# Reading the interface of a minibinder against a thioredoxin domain-containing protein

Target, a thioredoxin domain-containing protein from Bacteroidota: MKKIFSLIAIVFLVSCSSTKKIPAVKNTKGDLVGHVTKESFKVEPYGSDWFNDFYEYYETDKEVINKLKPLLKDVKIKGFMGTWCGDSKREIPNFYKLLDEAGFNSKNIELIAVNRSKKAKDLEEGLNIIRVPTFIFYKDGKEIGRFVEHAVDGSTIEKDFLKIVSGQDYKHPYQK

Starting binder, 64 residues: QPLSANMTKAERRRLFRELRRSIMYQLPQEKRRLREYNDSDSAYEDIDEAFWERLKAALALVKQ

Structure prediction before any mutation:
């Protein structure tokens, strides 16, 4: 008879659940683990070692960026990367550059650095992170696709993103 | 002097794009080969290191 109050309380507790921020810190191997932003990679050693130059020298496909802009309006992105990972160091600058040019709001990006076992204190739990980088795209809280490690044959990261957000058939390199 | 020392910044970016495309064309093929014949963490680490070194070398070439 008073179960309606219990259901309402449970619903409010679930609705108030937000992803806890775990600011990235270096582990014993010197790898960042936890939440990162673009600014995390502009400081030393990442800025001079890889981020700044690869960001500057990546030329985006402007036609693709123009098509992306209207399709990113309601998109949120959750990403996983390793500061130890060559594939992540290659793609993270390109990821930020193409989204910067598309005018994507950085508040809709949650990026997580993982250890070499691809773990970050359960932030990866249930998401099947098999390779890094992985960028998971959401609309209305539902995954619509993911980019895993590298672009498909003959493509670019921005072309793959366009396929994901436009609802085209897209299989990442590890998808059966 | 390296050939890239006489290039404009725009030419250096275009050269890097071309070098990057050549390198990235090979990466998916090598990773598929690993999945078929040698799907071990150490084999992936070796490929990742090799391709990362090639990309760094390409960038260094176009910068100076």

The site on the target combined an aromatic patch (W50, F54, Y57) bordered by acids (D53, E56, E59), a charged stretch from D87 to E91, and loops carrying R131, E149, H150, D153 and Y174. The binder laid two helices across it. Every structure and outcome here was computed, and none comes from a binding measurement.

Each variant was built on the current lead, initially the starting binder.

## 1. K9H/P28I

K9H/P28I was predicted to benefit binding. H9 traded lysine's salt bridge with target E56 for a hydrogen bond and added packing on Y57. I28 kept proline's contact with target H150 and also reached D153, to which binder Q29 now hydrogen-bonded. Removing a proline may also have steadied the first helix, though neither replacement was tested alone. This became the current lead.

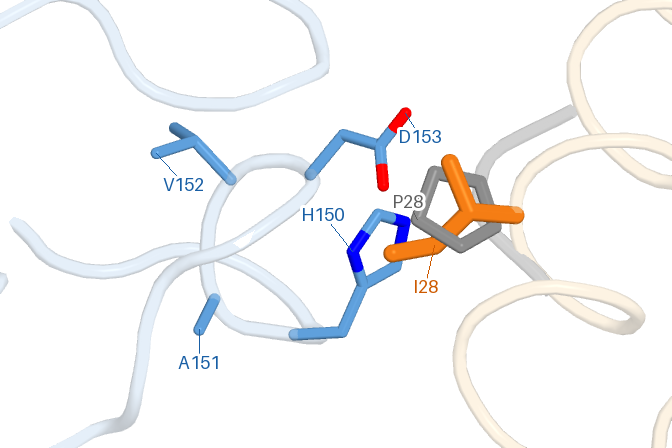
P28I near target H150 and D153, with the old side chain gray, the new one orange and target residues blue. Throughout, dashed lines are the polar contacts of just the one model drawn; the text follows the consensus of the predictions, so the two can differ.

## 2. S4T/Y44H/D48N/L59M

With S4T/Y44H/D48N/L59M, the computed verdict was improvement. D48 had sat near target D87, like charge against like, whereas neutral N48 hydrogen-bonded to it. Y44 had only packed on target R131; H44 packed on and hydrogen-bonded to both R131 and Y174. M59 kept leucine's partners, and position 4 stayed off the interface.

Binder R35 also gained target E149, H150 and P173, while Q29's hydrogen bond and K56's packing on target F54 lapsed. The new polar pairings were a plausible source of the gain, and all four replacements were carried forward as the current lead.

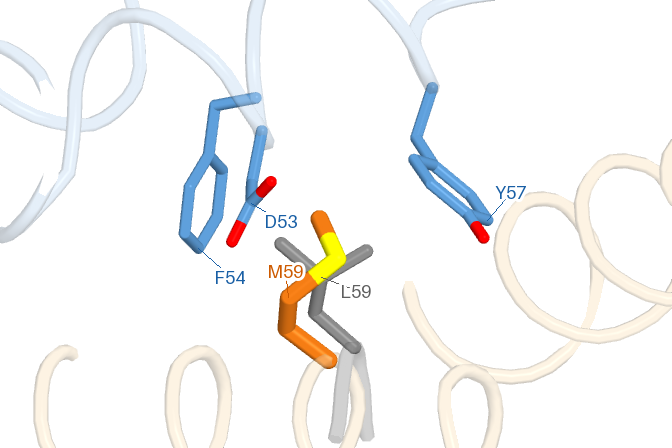
L59M beside target D53, F54 and Y57.

## 3. Q29H/E45Y

The modelled interaction suffered badly with Q29H/E45Y, and no reliable binding pose emerged. Q29 had only grazed target D153, and E45 had grazed W84 and R116. Such slight contacts did not explain so large a loss.

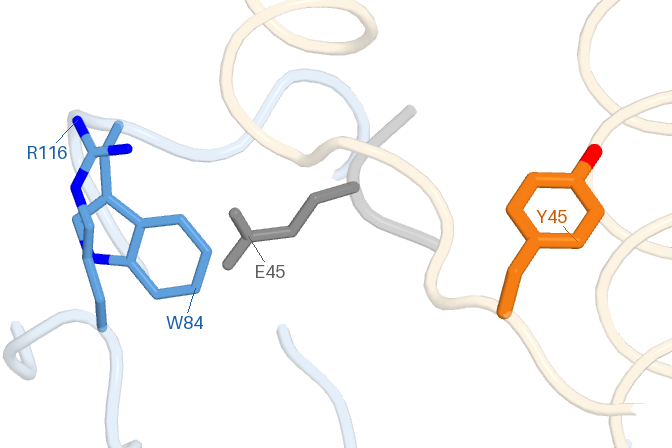
E45Y overlaid on the lead's pose, near target W84 and R116.

## 4. D41E/L55M

After D41E/L55M, the modelled interface was about as stable as before. E41 kept aspartate's salt bridges to target K118 and R131, and M55 packed on F54 and R90 as leucine had. Preserving charge and flexible hydrophobic bulk apparently sufficed, even though binder H44 lost its hydrogen bond to target Y174. The lead stayed unchanged.

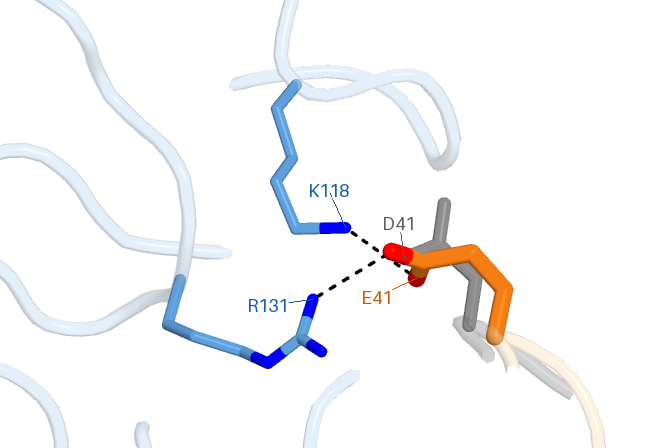
D41E with target K118 and R131.

## 5. R12M/F16E/D39N/K63V

R12M/F16E/D39N/K63V was expected to lose much of its affinity, and could not be placed confidently. F16 had packed on target F54 and Y57, a poor setting for a carboxylate. D39N and K63V removed the charges behind salt bridges to target R131 and D53, respectively, while R12 had been marginal. Several of these losses could have contributed.

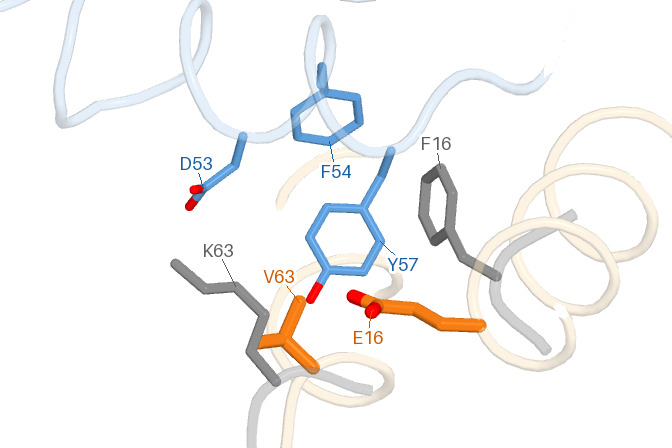
K63V and F16E overlaid on the lead's pose, with target D53, F54 and Y57.

## 6. R13L/H44Q/N48I/W52T

Judged against the lead, R13L/H44Q/N48I/W52T had a looser predicted hold. W52 had spanned target W50, F54, G86, K89 and R90, but little T52 reached only G86. L13 and I48 made packing contacts yet could not supply the salt bridge to target E59 or the hydrogen bond to D87. Q44 merely brushed R131. Losing the broad indole surface probably mattered, although it was not isolated.

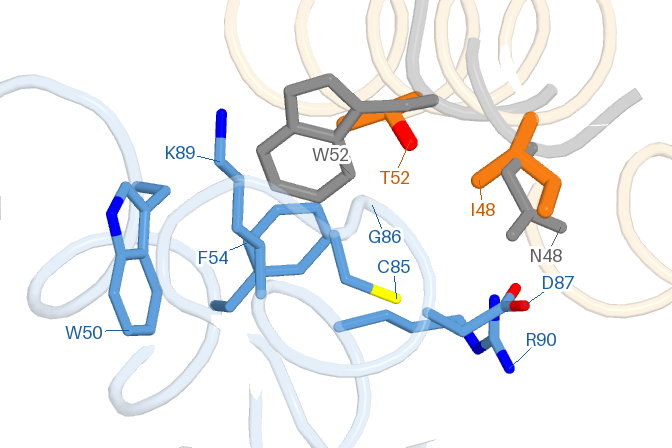
W52T and N48I among target W50, F54, G86, D87, K89 and R90.

## 7. F16M/E45W

F16M/E45W was predicted to be highly detrimental, leaving no dependable pose. Methionine offered no flat ring for target F54 and Y57, and tryptophan put bulk where E45 had scarcely met W84 and R116. This echoed the aromatic replacement at 45 in variant 3, but either change could have been responsible.

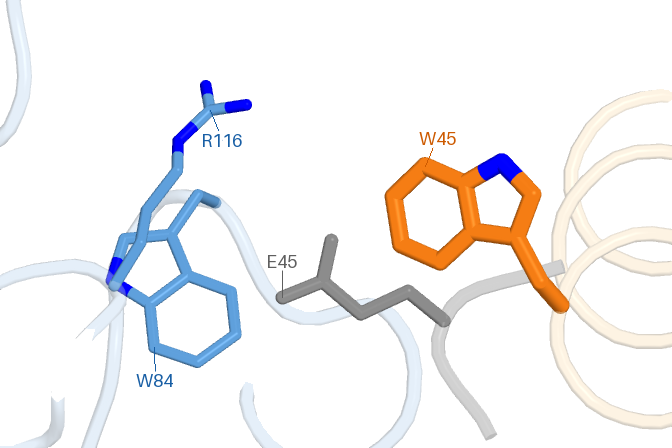
E45W near target W84 and R116.

## 8. A10I/R14W

For A10I/R14W, the computed verdict was essentially no change. Both old residues had only skimmed target E59, and neither new one made a steady contact, so the added hydrophobic surface apparently went unused. Binder R17 slipped from a salt bridge with E59 to packing against it, without evident cost. The lead was kept.

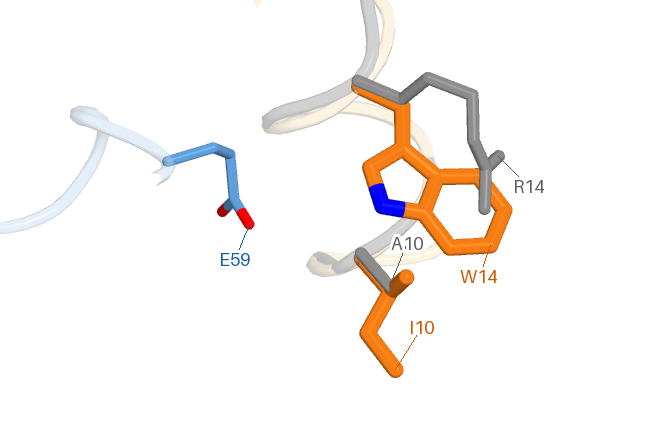
R14W and A10I near target E59.

## 9. F16H/L55F

The predicted interaction suffered severely with F16H/L55F, and the model found no convincing placement. Both F16 and L55 had rested on target F54. Histidine made one side of that cluster smaller and more polar, while phenylalanine may have crowded the other, where flexible methionine had been tolerated.

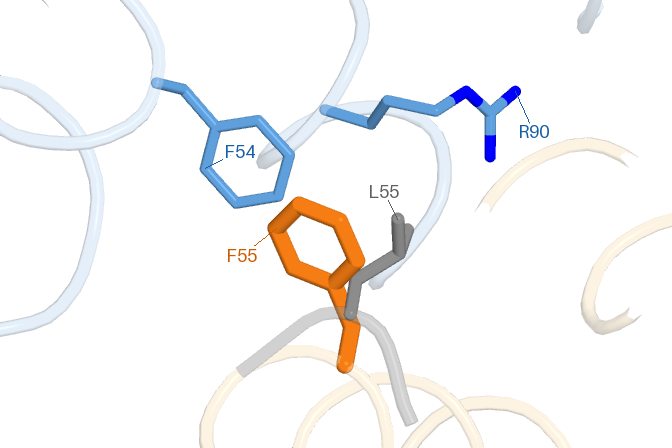
L55F beside target F54 and R90.

## 10. A10L/F16N

The modelled interface after A10L/F16N was far less stable, with no trustworthy pose. Position 10 was peripheral and had accepted isoleucine, so suspicion fell on N16. A small polar amide was an unlikely substitute for a ring packed against target F54 and Y57.

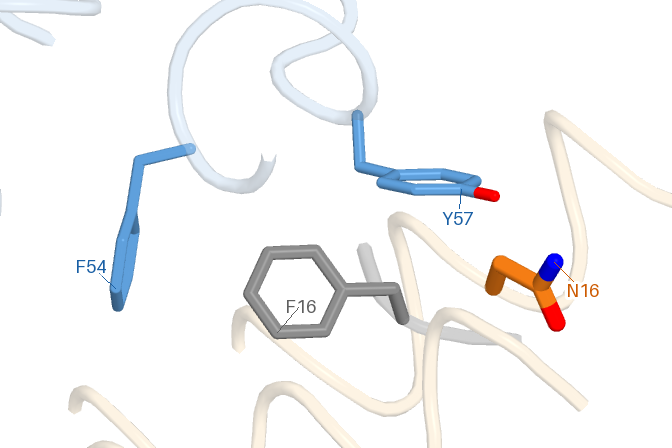
F16N with target F54 and Y57.

## 11. F16Y/Q29K

F16Y/Q29K was expected to keep roughly the lead's affinity, and did not displace it. Y16 packed on target F54 and Y57 just as phenylalanine had, supporting the inference that this position needed a six-membered aromatic ring. K29 lost glutamine's faint contact with target D153 and formed no salt bridge in its place.

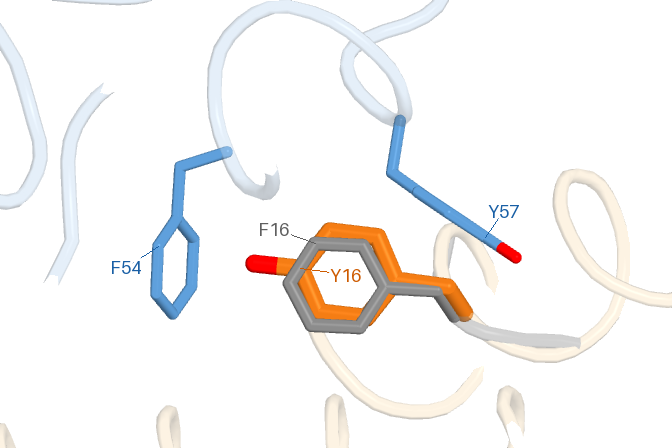
F16Y with target F54 and Y57.

## 12. H9L/R13Q/Y25A/E53D

The predicted hold of H9L/R13Q/Y25A/E53D was neither firmer nor looser, so the lead stood. L9 left target E56 but still packed on Y57. Q13 also stayed on Y57, exchanging the E59 salt bridge for a hydrogen bond to the E56 backbone. Binder positions 25 and 53 contributed little before or after. Coverage of Y57, now joined by binder R12, seemed more important than these particular polar pairings.

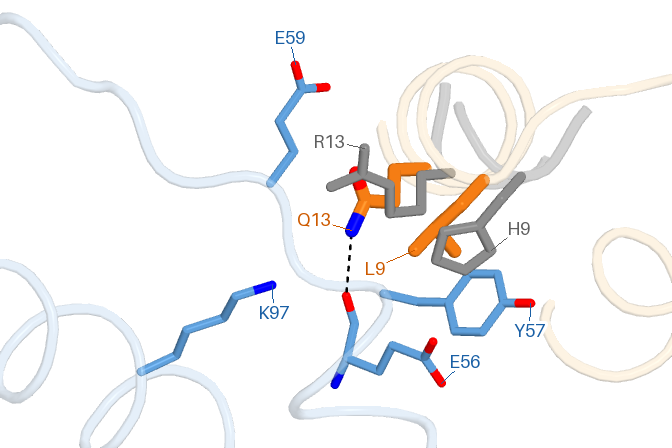
R13Q and H9L near target E56, Y57 and E59.

## 13. F16I/R20E/N48Q/M59R

F16I/R20E/N48Q/M59R was predicted to be detrimental to binding. I16 lost target F54 and hardly reached Y57. Reversing the charge at 20 removed a repulsion with target R90 but also the salt bridge to E91, and E20 did not pair with R90. Q48 shifted from target D87 to C85 and the G86 backbone, while R59 kept F54 and Y57 but lost D53. Thinner packing and lost polar pairings could both have counted.

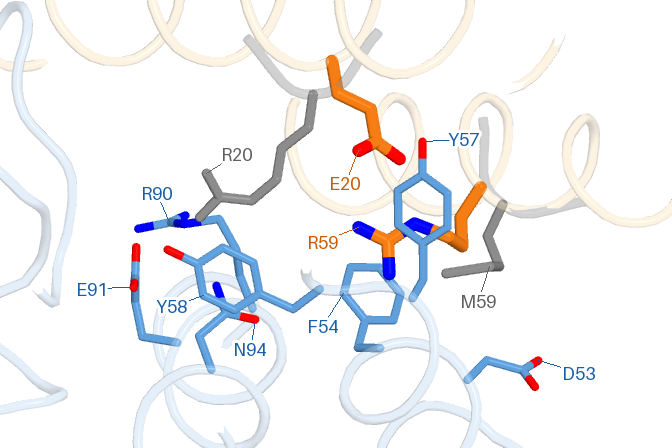
M59R and R20E with target D53, F54, Y57, R90 and E91.

## 14. M24R/K31L/K56F/M59L

With M24R/K31L/K56F/M59L, the computed verdict was severe impairment, and no pose was credible. M24 had packed on target R90, so arginine risked repulsion there. Leucine could not reproduce K31's salt bridges to target D87 and E149. K56 had been marginal and L59 had served in earlier leads, making the first two replacements the likelier causes.

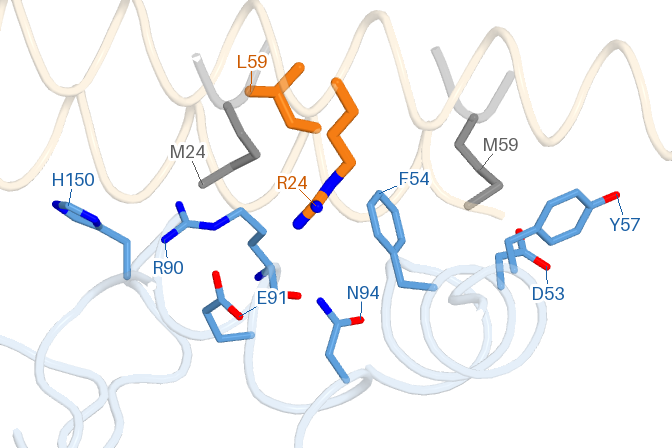
M24R and M59L overlaid on the lead's pose, with target F54, Y57 and R90.

## 15. R12K/I28V

The modelled interaction was essentially unaffected by R12K/I28V. K12 grazed target Y57 as arginine had, and V28 retained packing on H150 and D153, suggesting that a smaller branched side chain was enough. Binder K31 added a contact with target H150, but the lead remained in place.

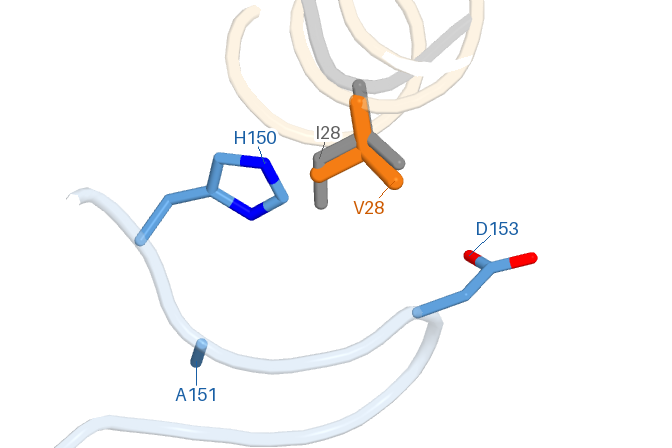
I28V beside target H150 and D153.

## 16. M24F/R35G/S40D/L55I

After M24F/R35G/S40D/L55I, the predicted interface was much less stable. Glycine erased R35's network with target E149, H150, P173 and Y174, and may also have weakened the helix. I55 kept target F54 but lost R90, and D40 made no steady contact. F24 reached H150 as well as R90, yet binder R20 lost its salt bridge to target E91. R35G was the most conspicuous loss, though not a proven cause.

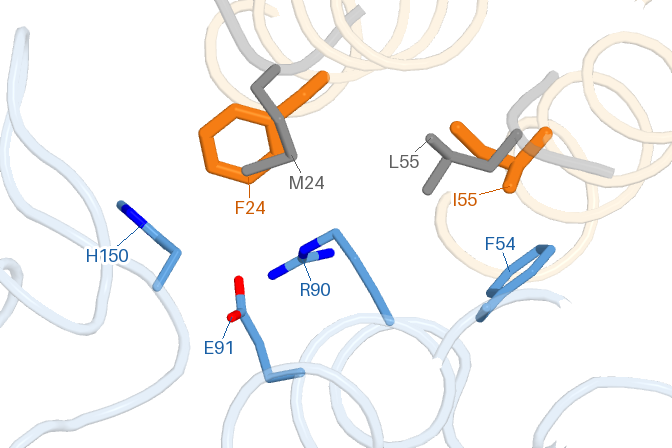
M24F and L55I with target F54, R90, E91 and H150.

## 17. K31N/H44E/L55F/K63R

K31N/H44E/L55F/K63R was expected to lose affinity sharply, and gave no reliable pose. Short, neutral N31 could not salt-bridge target D87 and E149. E44 offered a charge complementary to target R131 but removed the ring that had packed on R131 and Y174. L55F repeated the possible crowding at target F54, whereas R63 at least preserved the positive charge near D53.

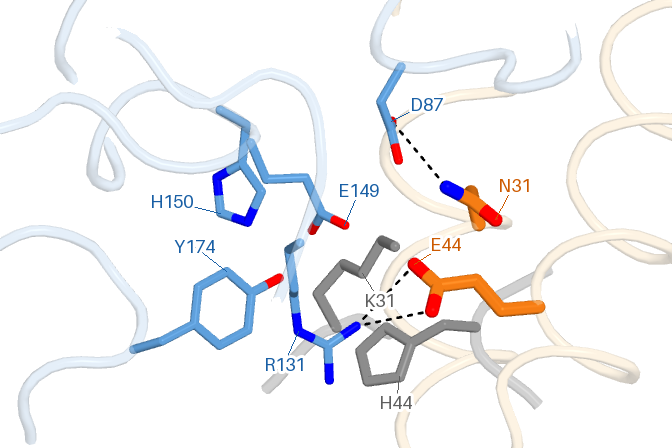
H44E and K31N near target D87, R131, E149 and Y174.

## 18. L27H/H44I

The predicted hold of L27H/H44I was much looser. H27 gained a hydrogen bond to target D87, which leucine had barely reached, but I44 lost both the packing and the hydrogen bonds to R131 and Y174. Binder R35 also lost its hydrogen bond to target H150 and sat near the like-charged R131. This suggested that H44 had helped organize the surrounding contacts.

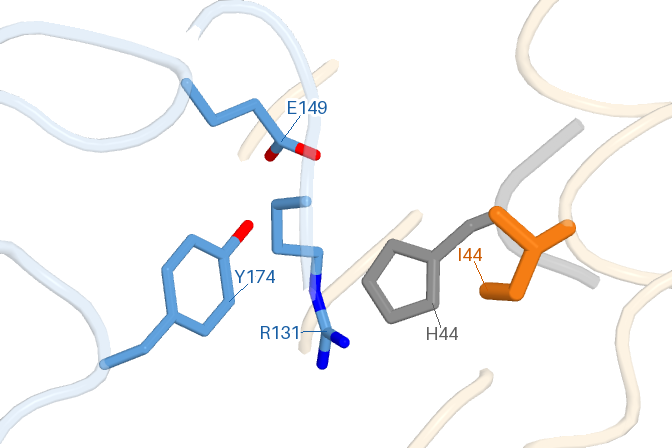
H44I near target R131, E149 and Y174.

## What this target wants from a binder

The best design overall was variant 2, carrying S4T/K9H/P28I/Y44H/D48N/L59M. It had a confidently modelled interface and was predicted to bind better than the starting binder.

Final sequence: QPLTANMTHAERRRLFRELRRSIMYQLIQEKRRLREYNDSDSAHEDINEAFWERLKAAMALVKQ

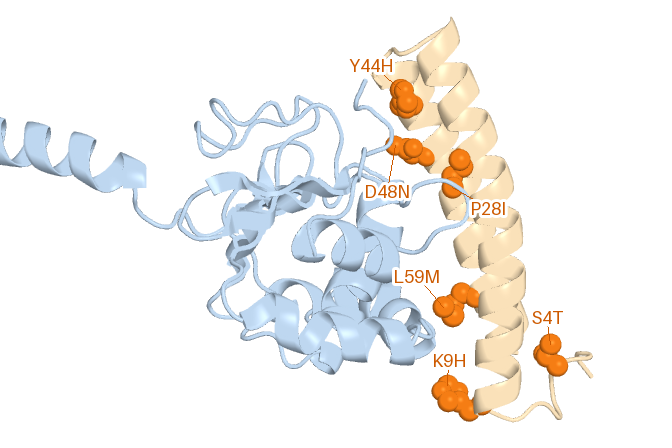
The final complex, with the target pale blue, the binder pale orange and side chains that differ from the start as orange spheres.

The predictions favored hydrophobic cover over the target's aromatic patch: phenylalanine or tyrosine at binder position 16, tryptophan at 52, and leucine or methionine at 55 and 59. Elsewhere, M24 against target R90 and isoleucine or valine at 28 against H150 and D153 supplied further packing.

Around the target's loops, they favored specific polar partners: K31 for D87 and E149, R35 for E149 through Y174, H44 for R131 and Y174, neutral N48 beside D87, and acids at 39 and 41 facing R131. Binder R20 and K63 added salt bridges to target E91 and D53. Positions 9, 10 and 12 through 14 were more forgiving.

The predictions argued against losing the six-membered ring at 16, shrinking 52, placing large aromatics at 45 or 55, removing the positive charge at 31 or 35, and exchanging H44 for a side chain without a ring. Because replacements always came in groups, these remain inferences, strongest where several variants agreed.